# Antibody Fv variants against Cyclophyllidea profilin

Target, profilin from Cyclophyllidea: MSWNEIVESILKYNGASCACLAGIDGNIWASSPDFKPTQAEILKMIKVASGTEAESFTVNGKKVITVKCGDNELSATGNDYAVDVRVLKTMVIITGNSKPKDIPGVNRLLATAGNAMAEHLSHSGY

Starting Fv, numbered sequentially along its heavy chain (HC) and light chain (LC): VH: QVQLVQSGAEVKKPGASVKVSCKAFGYISTIAPLHWVRQAPGQGLEWVGWINPYLGLKNYAQKFQGRVTMTRDTSISTAYMELSRLRSDDTAVYYCARGVKRKKYSTIWGQGTMVTVSS VL: DIQMTQSPSSVSASVGDRVTIACRASESVDIHVNWYQQRPGKAPQLLIYAADDLASGVPSRFSGSGSGTDFTLTINSLQPEDFATYYCQQNSVSSGTFGGGTKLEIK

Co-folded model of the target and the binder:
Amino acid sequence: MSWNEIVESILKYNGASCACLAGIDGNIWASSPDFKPTQAEILKMIKVASGTEAESFTVNGKKVITVKCGDNELSATGNDYAVDVRVLKTMVIITGNSKPKDIPGVNRLLATAGNAMAEHLSHSGY
Amino acid sequence: QVQLVQSGAEVKKPGASVKVSCKAFGYISTIAPLHWVRQAPGQGLEWVGWINPYLGLKNYAQKFQGRVTMTRDTSISTAYMELSRLRSDDTAVYYCARGVKRKKYSTIWGQGTMVTVSS
Amino acid sequence: DIQMTQSPSSVSASVGDRVTIACRASESVDIHVNWYQQRPGKAPQLLIYAADDLASGVPSRFSGSGSGTDFTLTINSLQPEDFATYYCQQNSVSSGTFGGGTKLEIK
């Protein structure tokens, strides 16, 4: 099973239109087309998920506002993206939607996908 | 409080199939994968594969591709591993196992199912 | 396929001794190594996950270390109940290869 297959599984969830899997060093292992956050953006999301407060930051070059963070989880939304971020021991799972205003409750849908994948991958050693 | 209970021992002839069941008692999250591991007599542990039907994902060890099928019936909290075209070197104890997290991570294992393949 | 080479295959030690068991991966596996204890006639039990994290209910005399290719399990102050076979495992989304095992005999 490849990391691209894991990305494809995430994209089958309601509300998930983009995804990125990366190491905790911020290097991308796999991502959906046109969704490639920079290493700096990934490292920032990891910090915010750990509880370092930030009002806003960028994802794939676009501004998002933090909705909820801490305990290795992060939910954020903006005009161009909504994202759910899950930080595991050795990797980070970024589940997103590129048209968040089109889907009521999109962050809740992304959290469902993010939680399911985080539970699965953490039981696989990540 | 959480237990995995497996079906009883099986004796099979070469070429047959076997289907081992693994029933969960107590609360178990359906999101996490269920693993199958086998151990031939006097030998080490060998990973067979895992299934996560909630995510629609499964992965079988390459050695078992085409011979193993893993399924789950959530209505009775039971998972199955079916191994086909049995041969004598499939003789082993087959375990089901999964992770459990409360404060710290741990695993729970079924008691094992002995499958003997002999002519 | 990633191979896990475990050594020694057996060890004999006294109660109170410190025992170290080694495991080497054929290629880097980062920290994705688990350790298991299997008592005779029983299913395996997780001791260590992610190279150095103690599993729930595991006594502190057990510890793990390593990253990349070289990993160790250490038992400090060996107890009579530690008589068992020990396995390392590389754990990933694609595979779960076990080492060959180390039988620990207590004198």
């Amino acid at each position: 099973m490849s990391w691209n297959e894991i990305v494809e599984s995430i994209l089958k969830y309601n509300g998930a239109s983009c995804a990125c899997l990366a190491g905790i060093d911020g290097n991308i292992w796999a991502s959906s087309p046109d969704f490639k956050p920079t290493q700096a953006e990934i490292l920032k999301m990891i910090k915010v998920a750990s509880g370092t407060e930030a009002e806003s930051f960028t994802v794939n070059g676009k501004k998002v506002i933090t909705v909820k963070c801490g305990d290795n989880e992060l939910s954020a939304t903006g005009n161009d993206y909504a994202v759910d971020v899950r930080v595991l021991k050795t990797m980070v799972i970024i589940t997103g939607n590129s048209k968040p205003k089109d889907i009521p409750g999109v962050n809740r849908l992304l959290a469902t996908a993010g939680n399911a994948m985080a539970e699965h991958l953490s039981h696989s050693g990540y | 409080q959480v237990q995995l209970v497996q079906s009883g021992a099986e004796v099979k002839k070469p070429g047959a199939s076997v289907k081992v069941s693994c029933k969960a008692f107590g609360y178990i999250s359906t999101i996490a994968p269920l693993h199958w591991v086998r151990q031939a007599p006097g030998q080490g542990l060998e990973w067979v594969g895992w299934i996560n039907p909630y995510l629609g994902l499964k992965n079988y060890a390459q050695k078992f591709q085409g011979r193993v099928t893993m399924t789950r019936d959530t209505s009775i909290s039971t998972a199955y591993m079916e191994l086909s075209r049995l041969r004598s070197d499939d003789t082993a104890v087959y375990y089901c196992a999964r992770g459990v997290k409360r404060k710290k991570y741990s695993t729970i294992w079924g008691q094992g199912t002995m499958v003997t393949v002999s002519s | 396929d990633i191979q896990m080479t475990q050594s020694p295959s057996s060890v004999s030690a006294s109660v109170g001794d410190r025992v170290t068991i080694a495991c080497r991966a054929s290629e880097s596996v980062d920290i994705h190594v688990n350790w298991y204890q299997q008592r005779p006639g029983k299913a395996p039990q997780l001791l260590i996950y992610a190279a150095d994290d103690l599993a729930s209910g595991v006594p502190s005399r057990f510890s793990g270390s390593g990253s990349g290719t070289d990993f160790t399990l250490t038992i400090n102050s060996l107890q009579p109940e530690d008589f068992a076979t020990y396995y390392c495992q590389q754990n990933s989304v694609s595979s779960g290869t076990f080492g060959g095992g180390t039988k620990l005999e207590i004198k």

Nothing was tested at the bench, so every structure and every effect on binding is a computed prediction.

## HC W to E at position 50

The first design swapped W to E at position 50 in CDR-H2, where the tryptophan lay against target M1 and H120. The predicted interface was far worse than that of the baseline, the starting Fv. The variant had no reliable pose, but a small, charged side chain probably could not replace the broad nonpolar face of the ring.

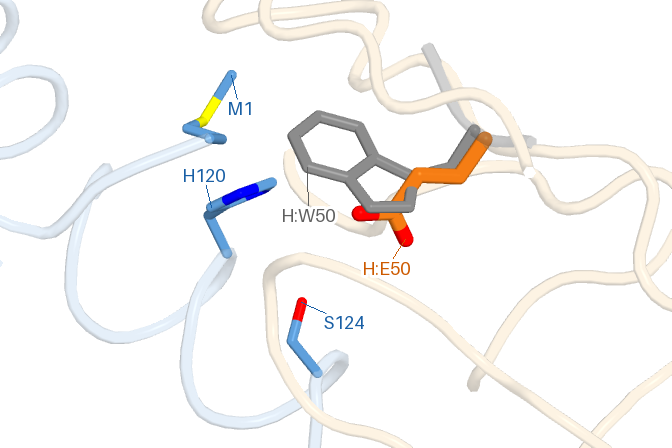
HC W to E at position 50 is overlaid on the baseline pose, with the old side chain gray, the new one orange and target M1, H120 and S124 blue. The close-ups each come from a single predicted structure, whose polar contacts are dashed; the discussion ignores those that don't recur across predictions.

## HC Y to W at position 105; LC I to N at position 31 and S to L at position 92

Before these swaps, HC Y105 packed against and hydrogen-bonded to target H123, LC I31 rested on target K89 and T90, and LC S92 grazed target S124 and Y126. With all three introduced, the prediction was a large impairment. No dependable structure emerged, and the loss could not be assigned to any one swap.

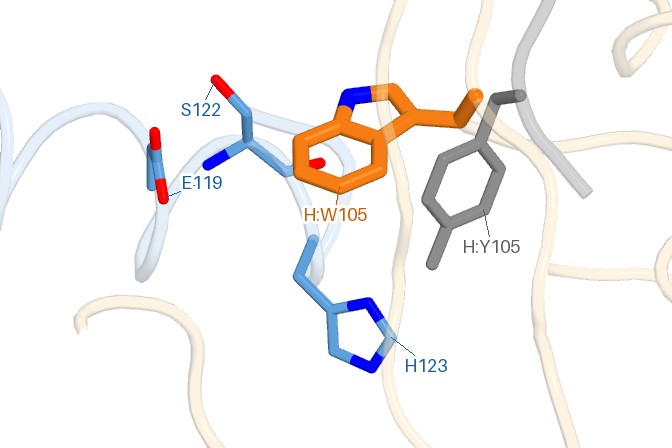
HC Y to W at position 105 is shown with target E119, S122 and H123.

## HC A to L at position 32 and Y to V at position 54; LC S to F at position 92

HC A32 sat against target E119 and H123, HC Y54 touched target A116, and LC S92 was just within reach of target S124 and Y126. The variant was predicted to be a much poorer binder, and its placement was uncertain. Enlarging two small residues may have crowded the interface, although the swaps were not separated.

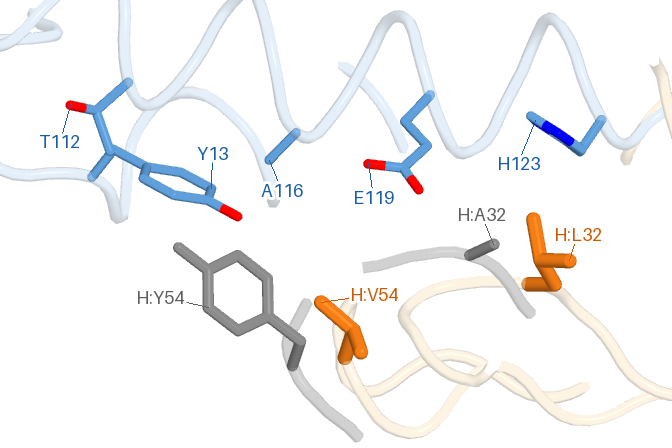
HC A to L at position 32 and Y to V at position 54 appear with target Y13, A116, E119 and H123.

## HC P to H at position 33

The proline in CDR-H1 nestled against target H120 and H123. The histidine form was predicted to grip the target far less tightly, and its contacts could not be established. A larger, polar ring may have fitted poorly beside the two target histidines, and removing proline may also have loosened the loop.

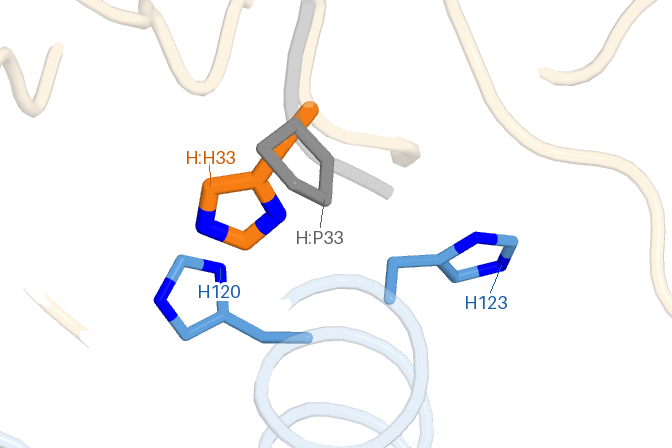
HC P to H at position 33 is overlaid on the baseline pose beside target H120 and H123.

## LC H to A at position 32

This CDR-L1 histidine hydrogen-bonded to target T90 and the backbone of target G125, while packing against target T90 and Y126. With alanine, the modelled interface was far worse than the baseline's. There was no trustworthy pose, but a methyl group cannot form those hydrogen bonds and offers little surface, which plausibly explained the loss.

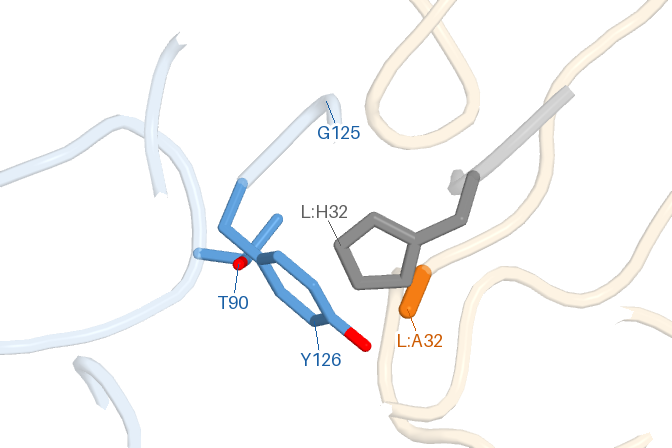
LC H to A at position 32 is shown with target T90, G125 and Y126.

## HC Y to I at position 54, G to Q at position 99 and Y to G at position 105

HC Y54 contacted target A116. In CDR-H3, HC G99 brushed target H123, which HC Y105 held through packing and a hydrogen bond. Together, the swaps were expected to impair binding severely, and the complex could not be placed reliably. Removing a ring and adding bulk near target H123 may have hurt, as may the change at HC 54.

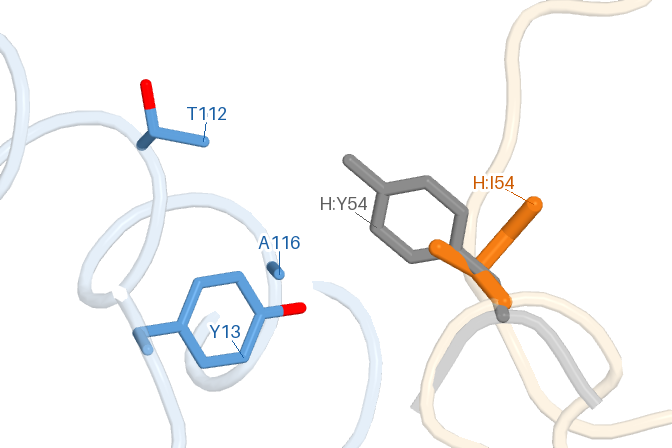
HC Y to I at position 54 is shown with target Y13, T112 and A116.

## HC A to K at position 32

This design changed only the alanine that lay against target E119 and H123. The computed verdict was a greatly weakened binder, with no settled pose. Although lysine could in principle pair with target E119, the site may have had too little room for its long side chain.

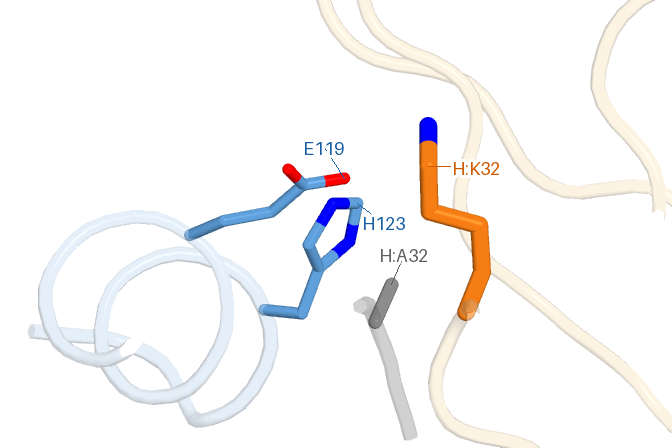
HC A to K at position 32 is overlaid on the baseline pose near target E119 and H123.

## HC Y to L at position 54

Here the tyrosine touching target A116 was swapped on its own. The leucine form was predicted to hold the target less tightly, and its contacts remained uncertain. A branched, wholly nonpolar side chain may have suited this spot less well than a flat ring with a polar tip.

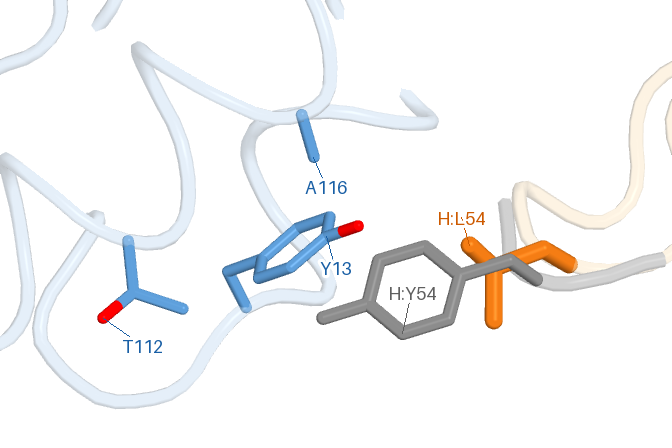
HC Y to L at position 54 is shown with target Y13, T112 and A116.

## HC P to E at position 33

The proline against target H120 and H123 became a glutamate. The predicted interface fell far below the baseline's, again without a reliable pose. Since histidine had fared similarly, the site probably depended on proline's compact shape or its restraint of the backbone.

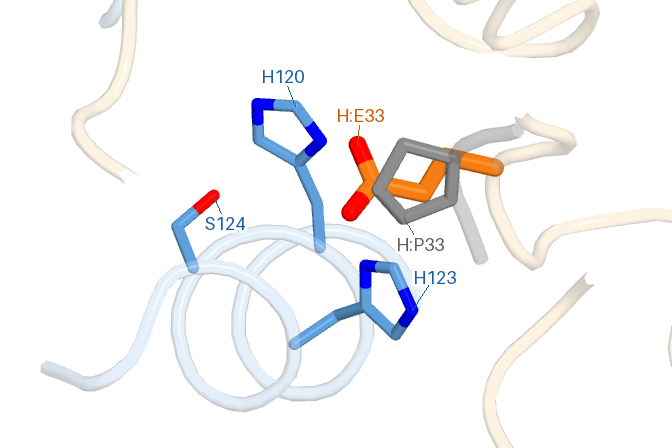
HC P to E at position 33 is shown with target H120, H123 and S124.

## HC I to N at position 31

In the baseline, still the starting Fv, this CDR-H1 isoleucine leaned on target A116 and E119. With asparagine introduced, the prediction was a large improvement, and the design became the baseline.

HC N31 hydrogen-bonded to the backbone of target A116 and packed against target E119 and H120. HC K101 gained contact with target S122 and a backbone hydrogen bond to target H123, and HC Y105 reached target S124, while HC P33 and HC L55 lost some packing. A small amide likely suited this partly polar stretch of helix because it could both sit close and form a hydrogen bond.

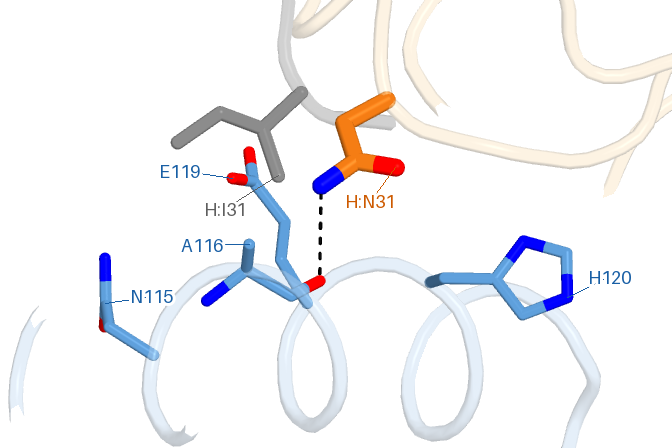
HC I to N at position 31 is shown with target N115, A116, E119 and H120.

## HC A to P at position 32, L to F at position 55 and K to R at position 58

In the new baseline, HC A32 touched target H123, HC L55 lay against target M117 and H120, and HC K58 skimmed target M1. The variant was predicted to be a far weaker binder.

HC P32 touched target E119 and H123, and HC R58 stayed marginal. HC F55 spread over target S9, Y13, A116 and M117 but left target H120. The hydrogen bonds from HC N31 to target A116 and from HC K101 to target H123 disappeared. The proline or the larger ring may have shifted the loops along the helix, but neither was tried alone.

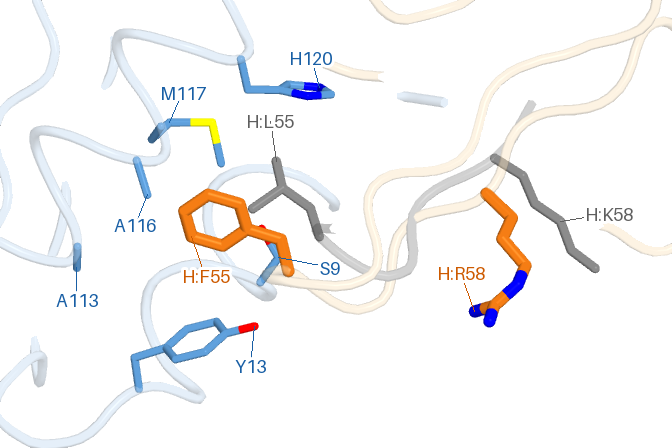
HC L to F at position 55 and K to R at position 58 appear with target S9, Y13, A116, M117 and H120.

## HC N to F at position 31

The asparagine hydrogen-bonded to the backbone of target A116 and touched target E119 and H120. The phenylalanine form was modelled as gripping much less tightly. HC F31 packed against target A116 and E119, and its backbone bonded to target H120, but the side-chain hydrogen bond was gone. Taken with the original isoleucine, this suggested that a compact polar group mattered more here than hydrophobic surface.

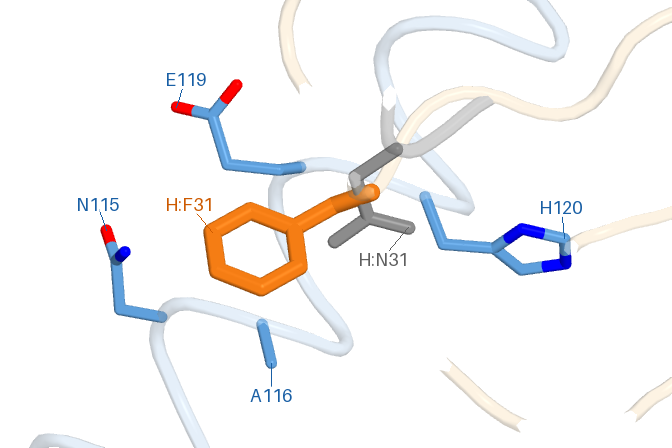
HC N to F at position 31 is shown with target N115, A116, E119 and H120.

## HC K to E at position 101

This CDR-H3 lysine rested on target S122 and bonded through its backbone to target H123. With glutamate, the computed interface was worse than the baseline's. HC E101 kept the backbone bond but lost target S122, and new contacts from HC L55 to target S9 and Y13 did not compensate. The lost packing may have been responsible, or the negative charge brought toward a helix carrying target E119.

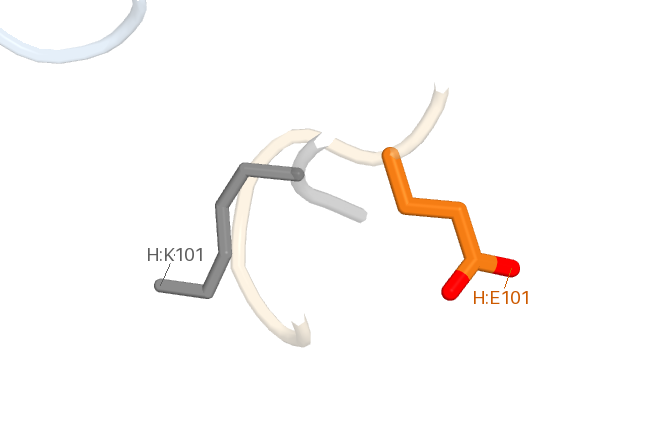
HC K to E at position 101 is shown with the baseline binder overlaid on the variant's pose.

## HC N to Y at position 59

The asparagine in CDR-H2 touched target M1. With tyrosine in its place, binding was predicted to stay about the same, and the swap was not kept. HC Y59 packed against and hydrogen-bonded to target E5, and LC S94 reached target S2, but HC W50 and HC L57 both lost target M1. The gains and losses appeared to cancel.

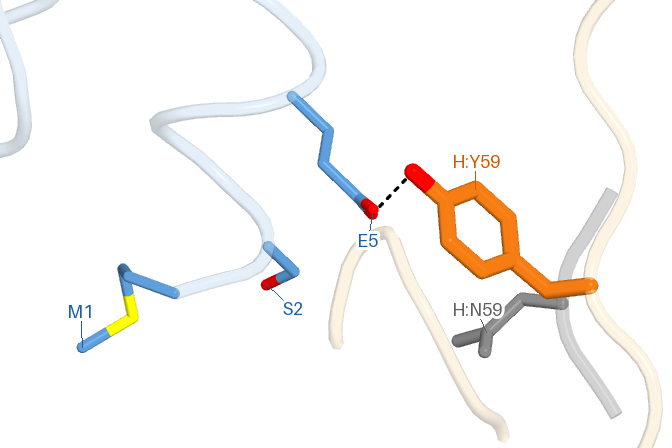
HC N to Y at position 59 is shown with target M1, S2 and E5.

## HC Y to L at position 105; LC D to S at position 52 and S to F at position 94

HC Y105 bonded to the backbone of target H123 and lay along target H123, S124 and G125. LC D52 had no consistent contact in this baseline, and LC S94 only grazed target M1. The predicted verdict was an improved binder, and all three swaps entered the baseline.

LC F94 covered target M1, S2 and W3. HC L105 kept only the packing against target H123, LC S52 made no lasting contact, and HC L55 gained target Y13 and a backbone bond to target S9. The new ring on the target's N-terminus was a plausible source of the gain, though no design isolated it.

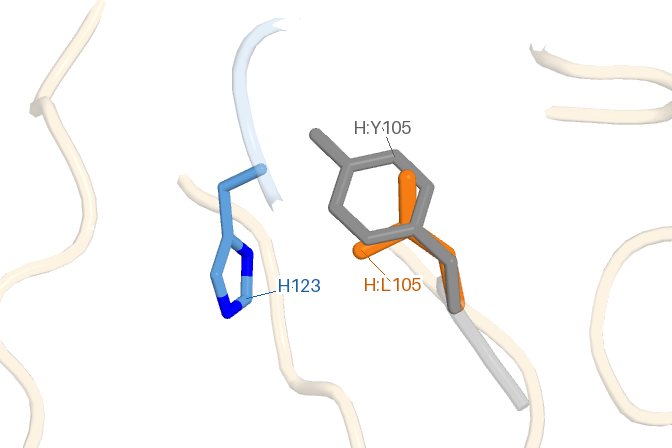
HC Y to L at position 105 is shown beside target H123, with the earlier binder overlaid on the variant's pose.

## HC Y to S at position 54

In this baseline, HC Y54 engaged the target only through a hydrogen bond from its own backbone to target Y13. The serine form was predicted to grip more tightly and became the baseline.

HC S54 kept that bond, while HC L55 lost its bond to target S9, so the contacts did not explain the gain. Leucine had fared worse here in the starting Fv. A small polar residue may therefore have suited the site better than nonpolar bulk, although the backgrounds differed.

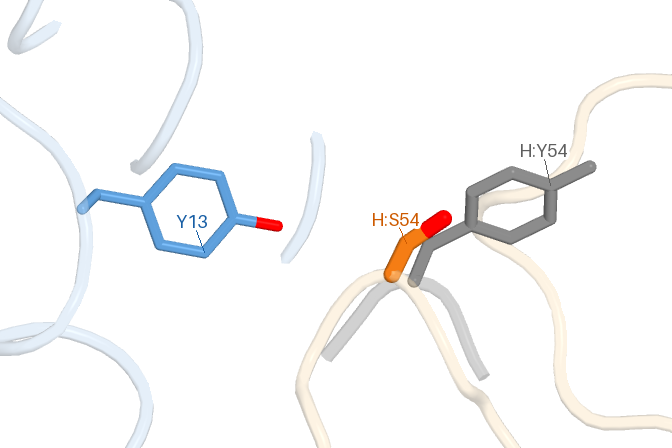
HC Y to S at position 54 is shown with target Y13.

## HC L to T at position 57 and L to Q at position 105; LC H to V at position 32

HC L57 lay against target M1 and S9, and HC L105 against target H123. LC H32 now bonded to the backbone of target S124 and touched target G125 and Y126. The predicted interface for the three swaps was far worse than the baseline's.

HC T57 scarcely reached target S9, and LC V32 kept the packing but lost the hydrogen bond. HC Q105 added a bond to the backbone of target H123, while HC P33 lost that residue and HC S54 lost target Y13. The result agreed with the earlier cost of removing LC H32, though either HC swap could have contributed.

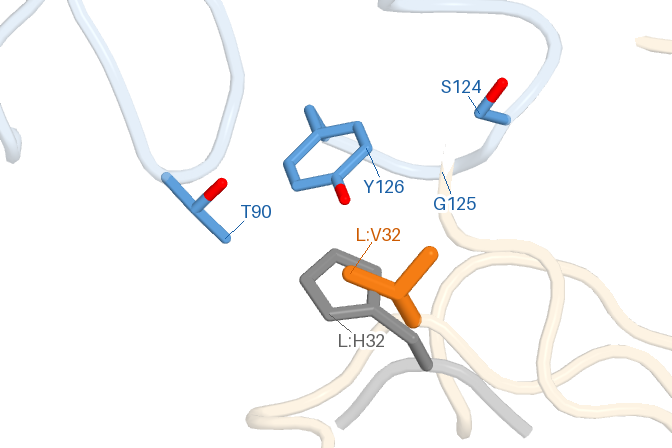
LC H to V at position 32 is shown with target T90, S124, G125 and Y126.

## The best design and what the target favored

The best design combined HC I to N at position 31, Y to S at position 54 and Y to L at position 105 with LC D to S at position 52 and S to F at position 94. It was predicted to bind far better than the starting Fv, and its interface was modelled with confidence.

Final sequence: VH: QVQLVQSGAEVKKPGASVKVSCKAFGYISTNAPLHWVRQAPGQGLEWVGWINPSLGLKNYAQKFQGRVTMTRDTSISTAYMELSRLRSDDTAVYYCARGVKRKKLSTIWGQGTMVTVSS VL: DIQMTQSPSSVSASVGDRVTIACRASESVDIHVNWYQQRPGKAPQLLIYAASDLASGVPSRFSGSGSGTDFTLTINSLQPEDFATYYCQQNSVFSGTFGGGTKLEIK

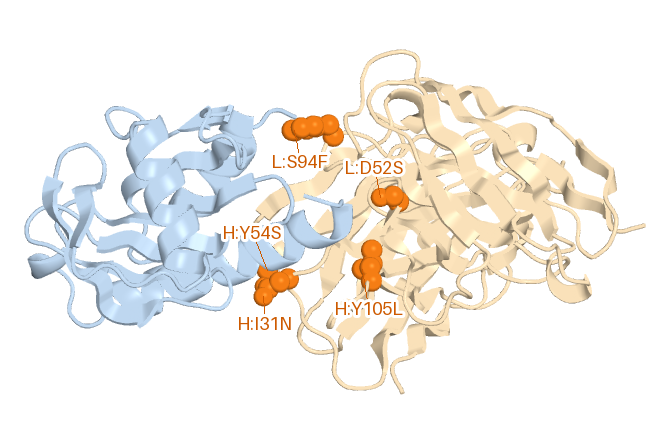
The final complex shows the target in pale blue and the binder in pale orange, with side chains that differ from the start as orange spheres.

Along the target helix from A116 to H123, the predictions favored compact CDR-H1 residues: a hydrogen-bonding asparagine at HC 31, alanine at HC 32 and proline at HC 33. In the final model, HC S29 and HC N31 both bonded to target E119. Target H120 met HC W50, HC N52 and HC L55, and target H123 met HC L105. Serine was preferred at HC 54, and lysine over glutamate at HC 101.

At the target's termini, the predictions favored rings: tryptophan at HC 50 against target M1, and a hydrogen-bonding histidine at LC 32 beside target S124 to Y126. Phenylalanine at LC 94 covered target M1 to W3, though it was favored only as part of a combination. LC I31 packed against target K89 and T90, and LC D53 formed a salt bridge with target K89.

The predictions argued against bulky or charged replacements at HC 32 and 33, hydrophobic residues at HC 31, leucine at HC 54, acids at HC 50 and 101, and removal of the histidine at LC 32.